The target was bacterial glycerol-3-phosphate cytidylyltransferase.

Target sequence: MINTPLKEIRVGITFSAFDLLHAGHIKMLEDAKRQCDYLICGLQTDPTLDRPEKNKPVQTVVERYIQLKGCKYVDQIVPYATEQDLEDVLRSFKIDVRIVGDEYREKEFTGRQYCEEQGIQLYFNSRDHRFSSSGLRRIVAEKSEQ

Starting minibinder: NEEIRLLAKYILKELRIMFERANEDSLKYAEKYRERMLDYLRREAGFEEDDEVDRFFEEFDKALKEFKKKQ

This is the structural model for those sequences.
């Protein structure tokens, strides 16, 4: 029996600031790409717009866009600023799967209810905690002191 | 300024791709996204009126109008 023709494209999406792109991001994006045929990354421009107490990303949004575009698992990048923008992006594409960090499995997050109501699969992606932006910042700071 | 112009260019490119994959119901959200991104650029960049930014979004509006006519 010949293979069934591939006629449907599964579209996946994940949202992050992607600041200080590191091996942990790449492993997460690789896993995310395994869940779909076309992976969209929502690139958060400035998390302080919704949460003024947070620090701005270290890199500019343009730097983060360029770095993310270089990742072979990423098919499209959509910058977004606010949680409302995130919801509008979710509604702007036909989404089949949304990739979310595993720590959010039992938590509320923007767009969760919409995904559940629309039958968009929520895939909870395991994180390797050995690779993090905060860990990198700490190591850099410690080496600057020595 | 150059970084904001690059961001606007990237937004326009991604929105064009978004329209290629959208249906009638999703176009209104792309328009809302455009409005909020323009507001973001004006507010965070500290723009006074800037013809080049307005021109970038006029090109987007023209493309959107042409896309709607072909639906």
């Amino acid at each position: 029996m010949i293979n069934t023709p591939l006629k449907e494209i599964r579209v996946g999406i994940t949202f992050s600031a992607f600041d200080l792109l590191h091996a942990g991001h790449i492993k997460m994006l690789e896993d995310a790409k395994r869940q779909c045929d076309y992976l969209i990354c929502g690139l958060q421009t400035d998390p302080t717009l919704d949460r003024p107490e947070k620090n701005k990303p270290v890199q500019t949004v343009v730097e983060r866009y360029i770095q993310l575009k270089g990742c072979k698992y990423v098919d499209q990048i959509v910058p977004y600023a606010t949680e409302q923008d995130l919801e509008d992006v979710l509604r702007s594409f036909k989404i089949d799967v949304r990739i979310v960090g595993d720590e959010y499995r039992e938590k509320e997050f923007t767009g969760r209810q919409y995904c559940e109501e629309q039958g968009i699969q929520l895939y909870f992606n395991s994180r390797d905690h050995r690779f993090s932006s905060s860990g990198l910042r700490r190591i850099v700071a410690e080496k600057s002191e020595q | 300024n150059e970084e904001i112009r690059l961001l606007a260019k990237y937004i326009l490119k991604e929105l064009r791709i978004m329209f290629e994959r959208a249906n009638e119901d999703s176009l209104k959200y792309a328009e809302k996204y455009r409005e909020r991104m323009l507001d973001y650029l004006r507010r965070e960049a500290g723009f006074e009126e800037d013809d080049e930014v307005d021109r970038f979004f006029e090109e987007f509006d023209k493309a959107l109008k042409e896309f709607k006519k072909k639906q």

All structures and binding outcomes here were computed, and none was measured.

## Variant 1: position 14

The first swap put lysine in place of Glu14 in the binder's first helix. The glutamate had hydrogen-bonded to target Tyr65 and rested against Ile77. In summary, the swap was a large predicted setback, and the starting design remained the incumbent. No reliable complex emerged, perhaps because a long, positive side chain suited this partly nonpolar site poorly.

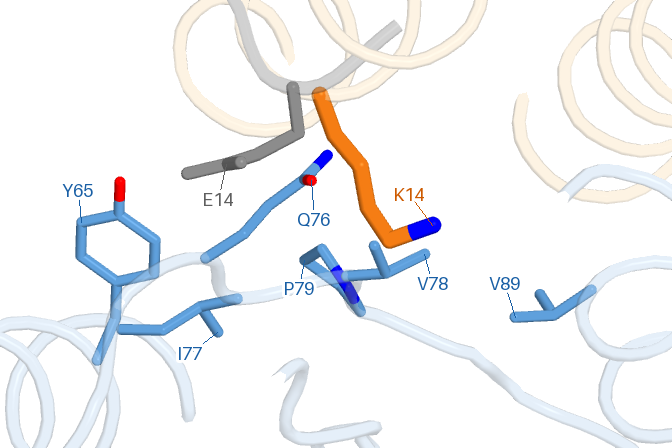
Lysine in place of Glu14, overlaid on the earlier pose near target Tyr65 and Ile77, with the old side chain gray, the new one orange and target residues blue. Throughout, dashed lines are the polar contacts of just the one model drawn; some don't hold up in repeat predictions, and the text doesn't count them.

## Variant 2: positions 10, 30 and 36

This variant had glutamate in place of Tyr10, aspartate in place of Ala30 and glutamine in place of Arg36. Tyr10 had touched target Tyr65, and Ala30's backbone had hydrogen-bonded to target Ser92. Arg36 had contacted target Gln84 and formed salt bridges with Asp85 and Asp88.

The resulting binder was predicted to be much looser than the incumbent. It could not be placed with confidence. Added negative charge near an acidic target helix may have hurt, but no swap could be singled out.

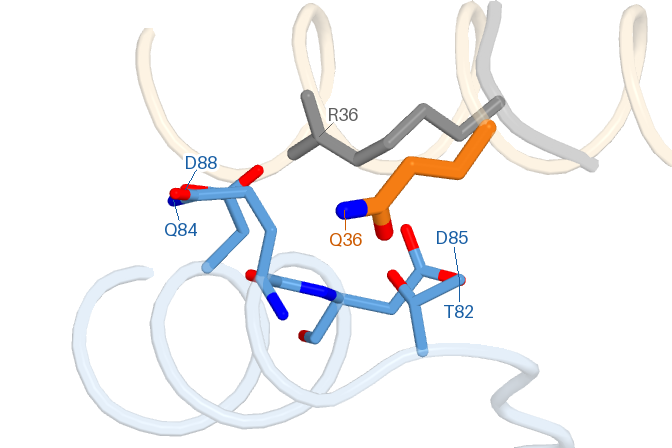
Glutamine in place of Arg36, overlaid on the earlier pose near target Gln84, Asp85 and Asp88.

## Variant 3: position 36

Next came serine in place of Arg36, the second-helix residue paired with target Asp85 and Asp88. The modelled consequence for complex formation was a gain, and this became the incumbent. Ser36 hydrogen-bonded to Asp85, while binder Lys32 took up a salt bridge with Asp88. A short polar residue apparently sufficed, with the neighboring lysine supplying the charge.

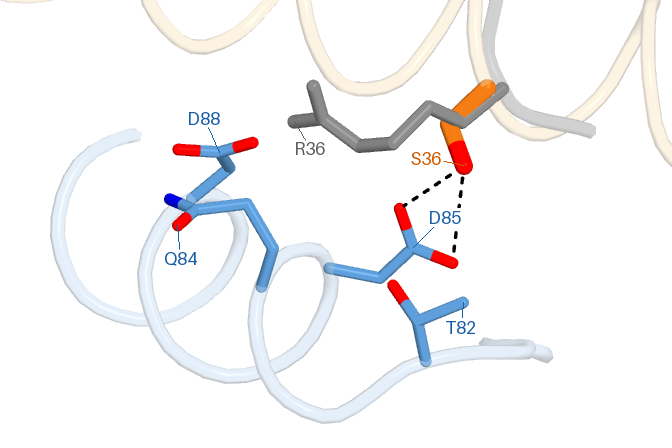
Serine in place of Arg36, near target Asp85 and Asp88.

## Variant 4: position 33

This variant carried arginine in place of Tyr33, which had lain against target Val78 and Val89 and hydrogen-bonded to the backbone of Pro79. It was dropped, with far weaker predicted binding. No dependable pose was found. Arginine can donate hydrogen bonds, but its charged tip was probably a poor substitute for an aromatic ring between valines.

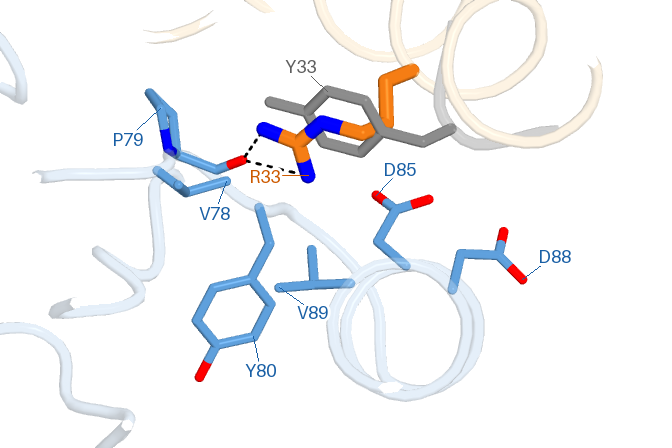
Arginine in place of Tyr33, near target Val78, Pro79 and Val89.

## Variant 5: position 10

The swap was leucine in place of Tyr10, which in the incumbent touched target Val62 and Tyr65. Next to the incumbent, the variant was predicted to bind about equally well, and it was not kept. Leu10 still met Tyr65 and reached Pro79 instead of Val62, suggesting that nonpolar bulk served without a ring.

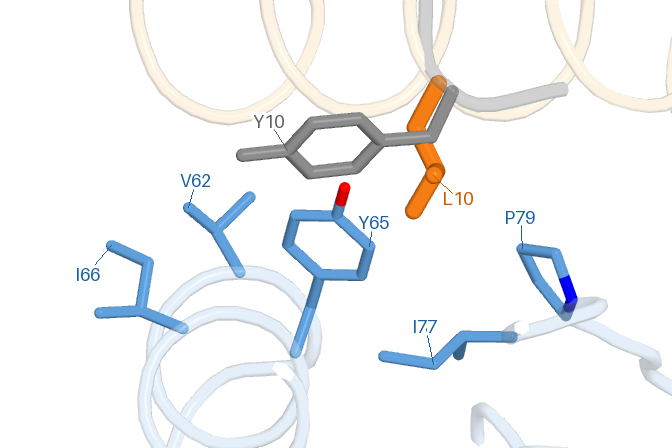
Leucine in place of Tyr10, near target Val62, Tyr65 and Pro79.

## Variant 6: position 18

Glutamate went in place of Met18, which had sat against target Ser92 and Phe93. Relative to the incumbent, the variant was expected to bind far worse and was discarded. Its placement on the target was uncertain. A carboxylate beside the phenylalanine would likely have shed water without finding a compensating partner.

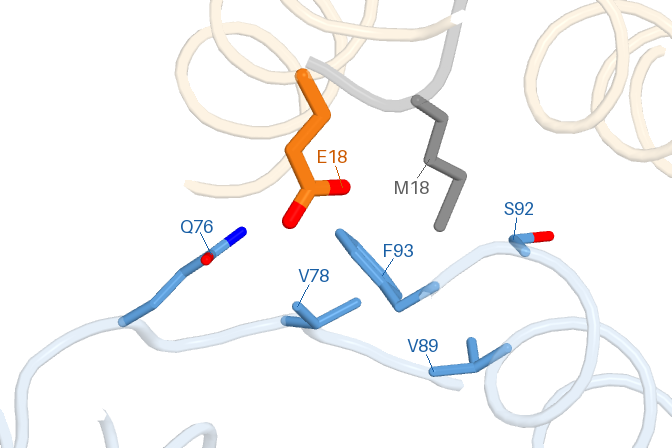
Glutamate in place of Met18, overlaid on the earlier pose near target Ser92 and Phe93.

## Variant 7: position 6

This variant had glutamine in place of Leu6, a first-helix residue touching target Val62. The swap amounted to a predicted improvement and was carried forward. Gln6 touched the same valine, so the contacts did not explain the gain. A polar tip may have suited a partly exposed position.

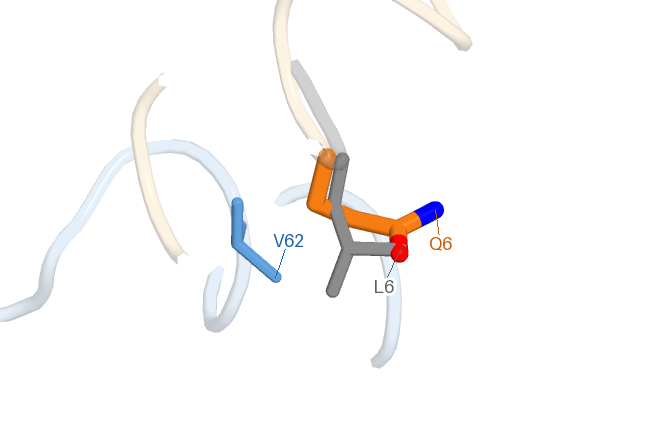
Glutamine in place of Leu6, beside target Val62.

## Variant 8: positions 6 and 7

Leucine returned in place of Gln6, along with methionine in place of Leu7. Gln6 had touched target Val62, and Leu7 target Val61 and Pro79. The model made this a much looser binder than the incumbent, which stayed.

Both positions kept their partners, and Met7 added Val62. However, binder Tyr10 lost target Val62 and binder Glu14 lost its packing against target Gln76, hinting at a shifted helix. Undoing the previous gain probably contributed, leaving methionine's share unknown.

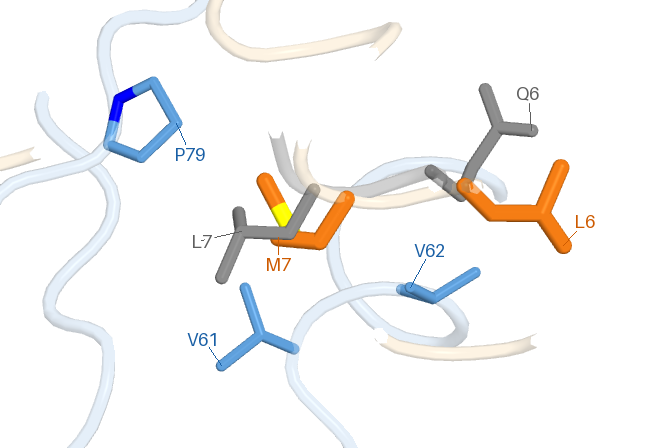
Leucine in place of Gln6 and methionine in place of Leu7, near target Val61, Val62 and Pro79.

## Variant 9: positions 14 and 49

The swaps were alanine in place of Glu14 and glutamine in place of Glu49. Glu14 by then hydrogen-bonded to target Gln76 and lay along the strand from Gln76 to Val78. Glu49, in the binder's third helix, had no lasting target contact.

The computed effect on binding was a gain, and both swaps were kept. Ala14 touched only Val78, Gln49 stayed clear of the target, and binder Tyr40 gained a hydrogen bond to target Thr45. A small, uncharged residue may have seated more easily against the strand, though neither swap was tested alone.

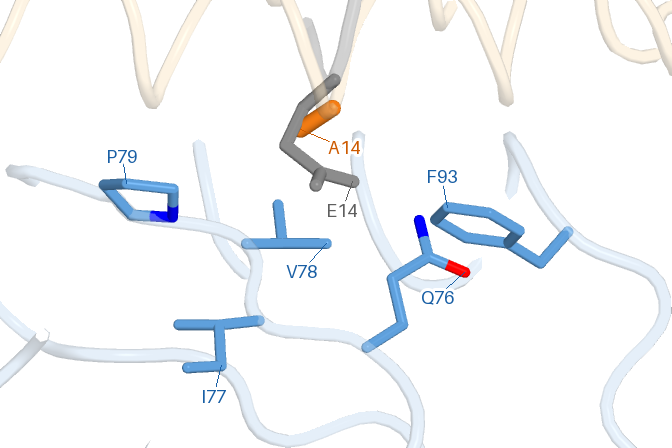
Alanine in place of Glu14, near target Gln76, Ile77 and Val78.

## Variant 10: positions 2, 13 and 50

This variant had asparagine in place of Glu2, glutamate in place of Lys13 and lysine in place of Asp50. Lys13 had sat near the like charge of target Lys69, and the other two had no persistent target contacts.

It was a keeper, predicted to bind better, and became the incumbent. None of the new residues steadily touched the target, though binder Met18 gained target Val89. Relief of the lysine repulsion was a plausible cause, but could not be separated from the other swaps.

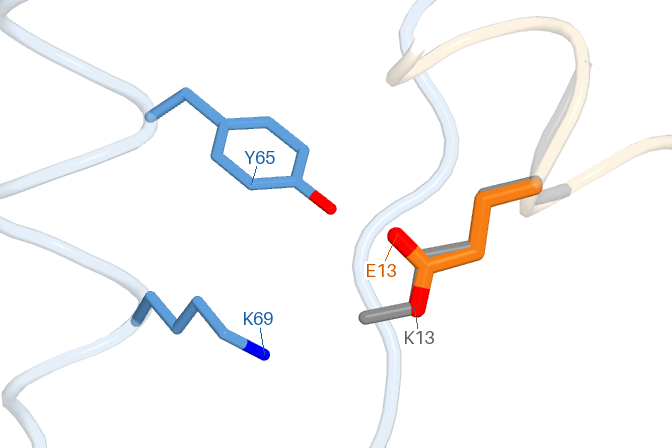
Glutamate in place of Lys13, near target Tyr65 and Lys69.

## Variant 11: position 14

Leucine went in place of Ala14, whose methyl group had met target Val78. Beside the incumbent, the variant bound far worse in the model and was set aside. Leu14 kept Val78 and reached Phe93, but binder Leu7, Ile17 and Met18 lost target Pro79, Gln76 and Val89, respectively. The branched side chain probably wedged the helix away, where the earlier glutamate could have bent toward polar partners.

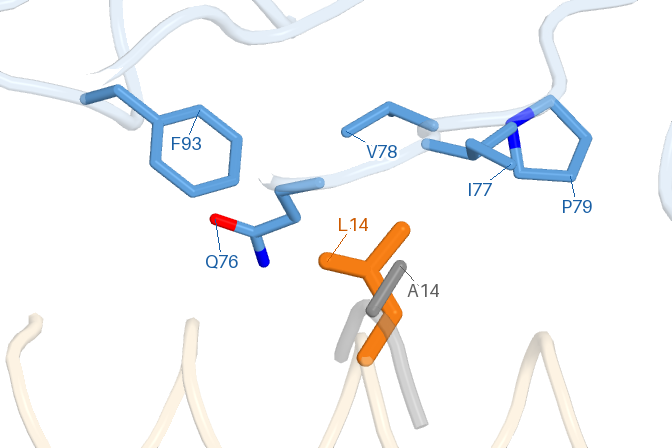
Leucine in place of Ala14, near target Val78 and Phe93.

## Variant 12: position 18

The swap was alanine in place of Met18, then in contact with target Val89, Ser92 and Phe93. Predicted binding was about the same as the incumbent's, so methionine stayed. Ala18 retained only Phe93, and binder Leu7 lost target Pro79. Meanwhile, binder Ile17 picked up target Phe93 and binder Met37 picked up target Ala81. Given the glutamate result, nonpolar character seemed to matter more here than size.

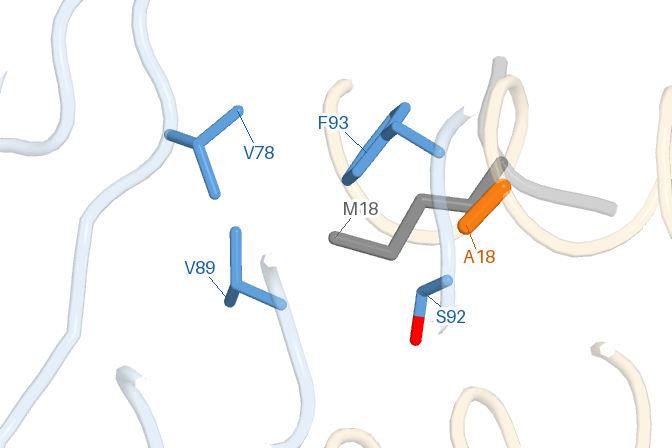
Alanine in place of Met18, near target Val89, Ser92 and Phe93.

## Variant 13: positions 3 and 29

This variant combined leucine in place of Glu3 with asparagine in place of Tyr29. Glu3 had hydrogen-bonded to target Thr60 and touched Val62, while Tyr29 had lain against target Asp88 and Arg91.

Overall, the pair was a predicted setback and was not adopted. Asn29 kept both partners, whereas Leu3 held only Val62. The lost Thr60 hydrogen bond was a likely cost, although that swap was not isolated.

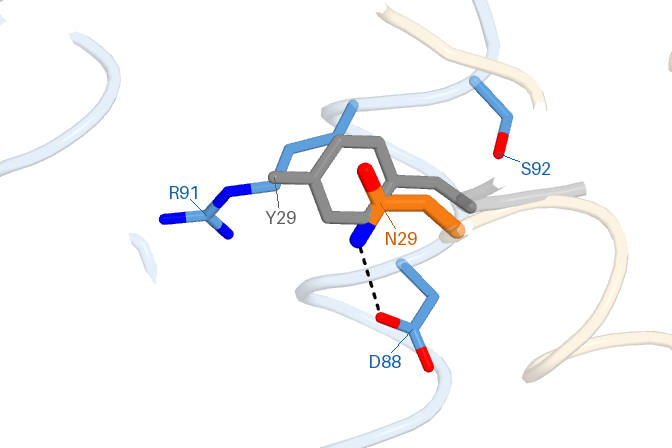
Asparagine in place of Tyr29, near target Asp88 and Arg91.

## Variant 14: positions 17 and 29

Serine went in place of Ile17, which had touched target Gln76, and glycine in place of Tyr29, which had covered target Asp88 and Arg91. The resulting binder was predicted to be about as tight as the incumbent, which was retained.

Ser17 hydrogen-bonded to Gln76, and Gly29's backbone to target Ser92, while binder Met18 lost target Val89. The new polar contacts may have offset the lost packing.

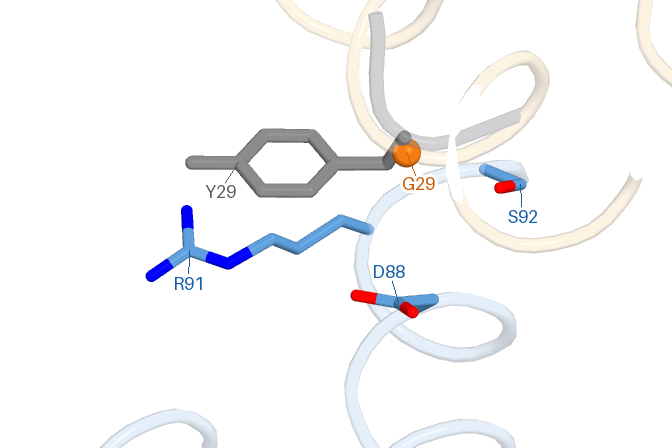
Glycine in place of Tyr29, near target Asp88, Arg91 and Ser92.

## Variant 15: position 37

This variant had leucine in place of Met37, a second-helix residue resting on target Tyr80. The swap made no real difference to modelled binding and was not carried forward. Leu37 touched target Asp85 instead, and binder Met18 lost target Val89. The site appeared to accept either nonpolar shape.

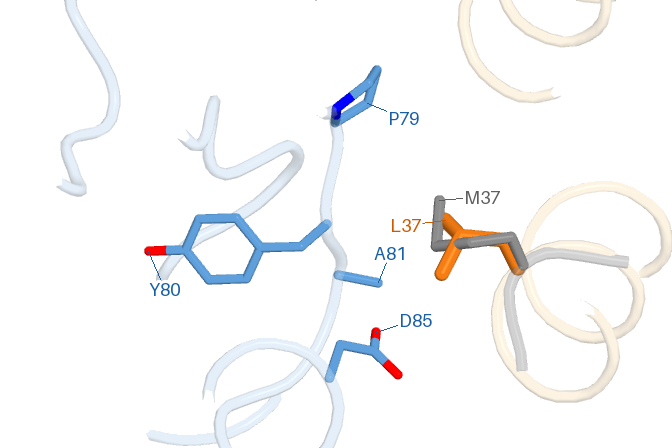
Leucine in place of Met37, near target Tyr80 and Asp85.

## Variant 16: position 4

Valine went in place of Ile4, a first-helix residue with no regular target contact. The prediction showed neither gain nor loss, and the incumbent stood. Val4 also stayed off the target, so trimming it presumably left the interface undisturbed.

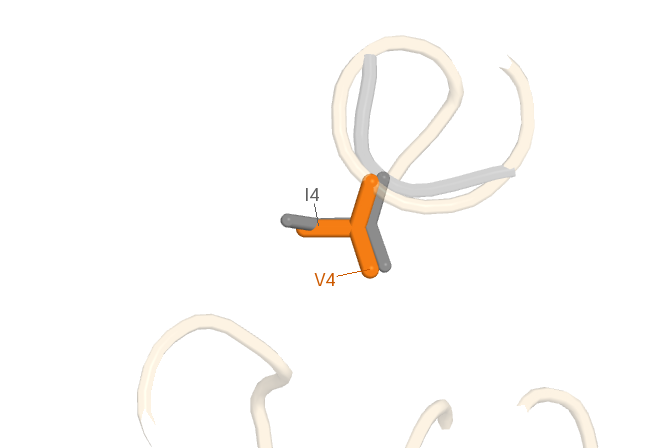
Valine in place of Ile4, with no target residue close enough to show.

## Variant 17: position 29

Glycine in place of Tyr29 was tried alone, removing the ring that had lain against target Asp88 and Arg91. Compared with the incumbent, it was predicted to bind about equally well and was not kept.

Gly29's backbone again hydrogen-bonded to target Ser92. Binder Met18 lost target Val89, and binder Lys32 lost its salt bridge to Asp88. The ring therefore seemed dispensable, which also pointed toward Glu3 as the more sensitive position in variant 13.

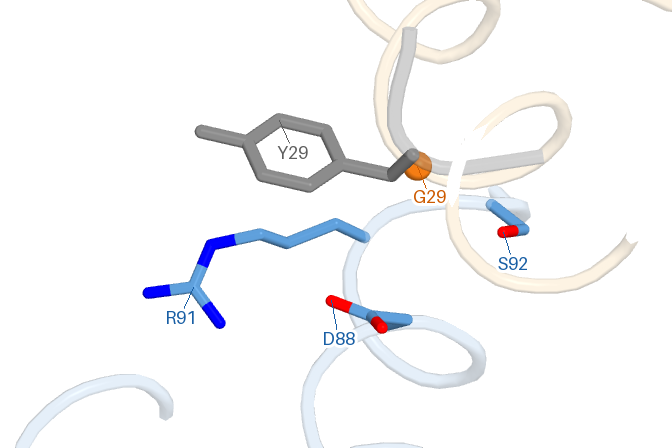
Glycine in place of Tyr29 as a lone swap, near target Asp88, Arg91 and Ser92.

## The final design

The best design was variant 10, predicted to bind far better than the start through a confidently modelled interface. It carried the new residues Asn2, Gln6, Glu13, Ala14, Ser36, Gln49 and Lys50.

Final sequence: NNEIRQLAKYILEALRIMFERANEDSLKYAEKYRESMLDYLRREAGFEQKDEVDRFFEEFDKALKEFKKKQ

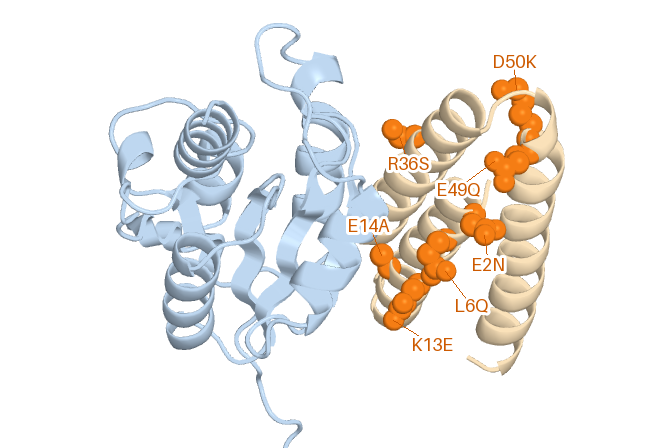
The final complex, with the target pale blue, the binder pale orange and side chains that differ from the start as orange spheres.

## What the target wanted

The predictions favored a nonpolar center with polar edges. In the binder's first helix, Leu7, Tyr10 and Ile11 covered target Val61, Val62, Tyr65 and Pro79, with leucine also acceptable at position 10. Position 18 suited a nonpolar residue, large or small, against target Phe93. The best designs had alanine at 14 against target Val78, glutamine at 6, Glu3 bonded to target Thr60 and no positive charge at 13, although only the glutamine was tested alone.

In the second helix, the predictions favored keeping Tyr33 against target Val78 and Val89, with its hydrogen bond to the Pro79 backbone. They also favored serine at 36 facing target Asp85, with binder Lys32 pairing with Asp88. Binder Tyr40 met target Thr45, Leu49 and Ala81 but was never varied. Positions 4, 17, 29 and 37 tolerated at least some change.

The clearest things to avoid, by prediction, were lysine or leucine at 14, glutamate at 18 and arginine at 33, all of which put charge or ill-fitting bulk against the target's nonpolar center.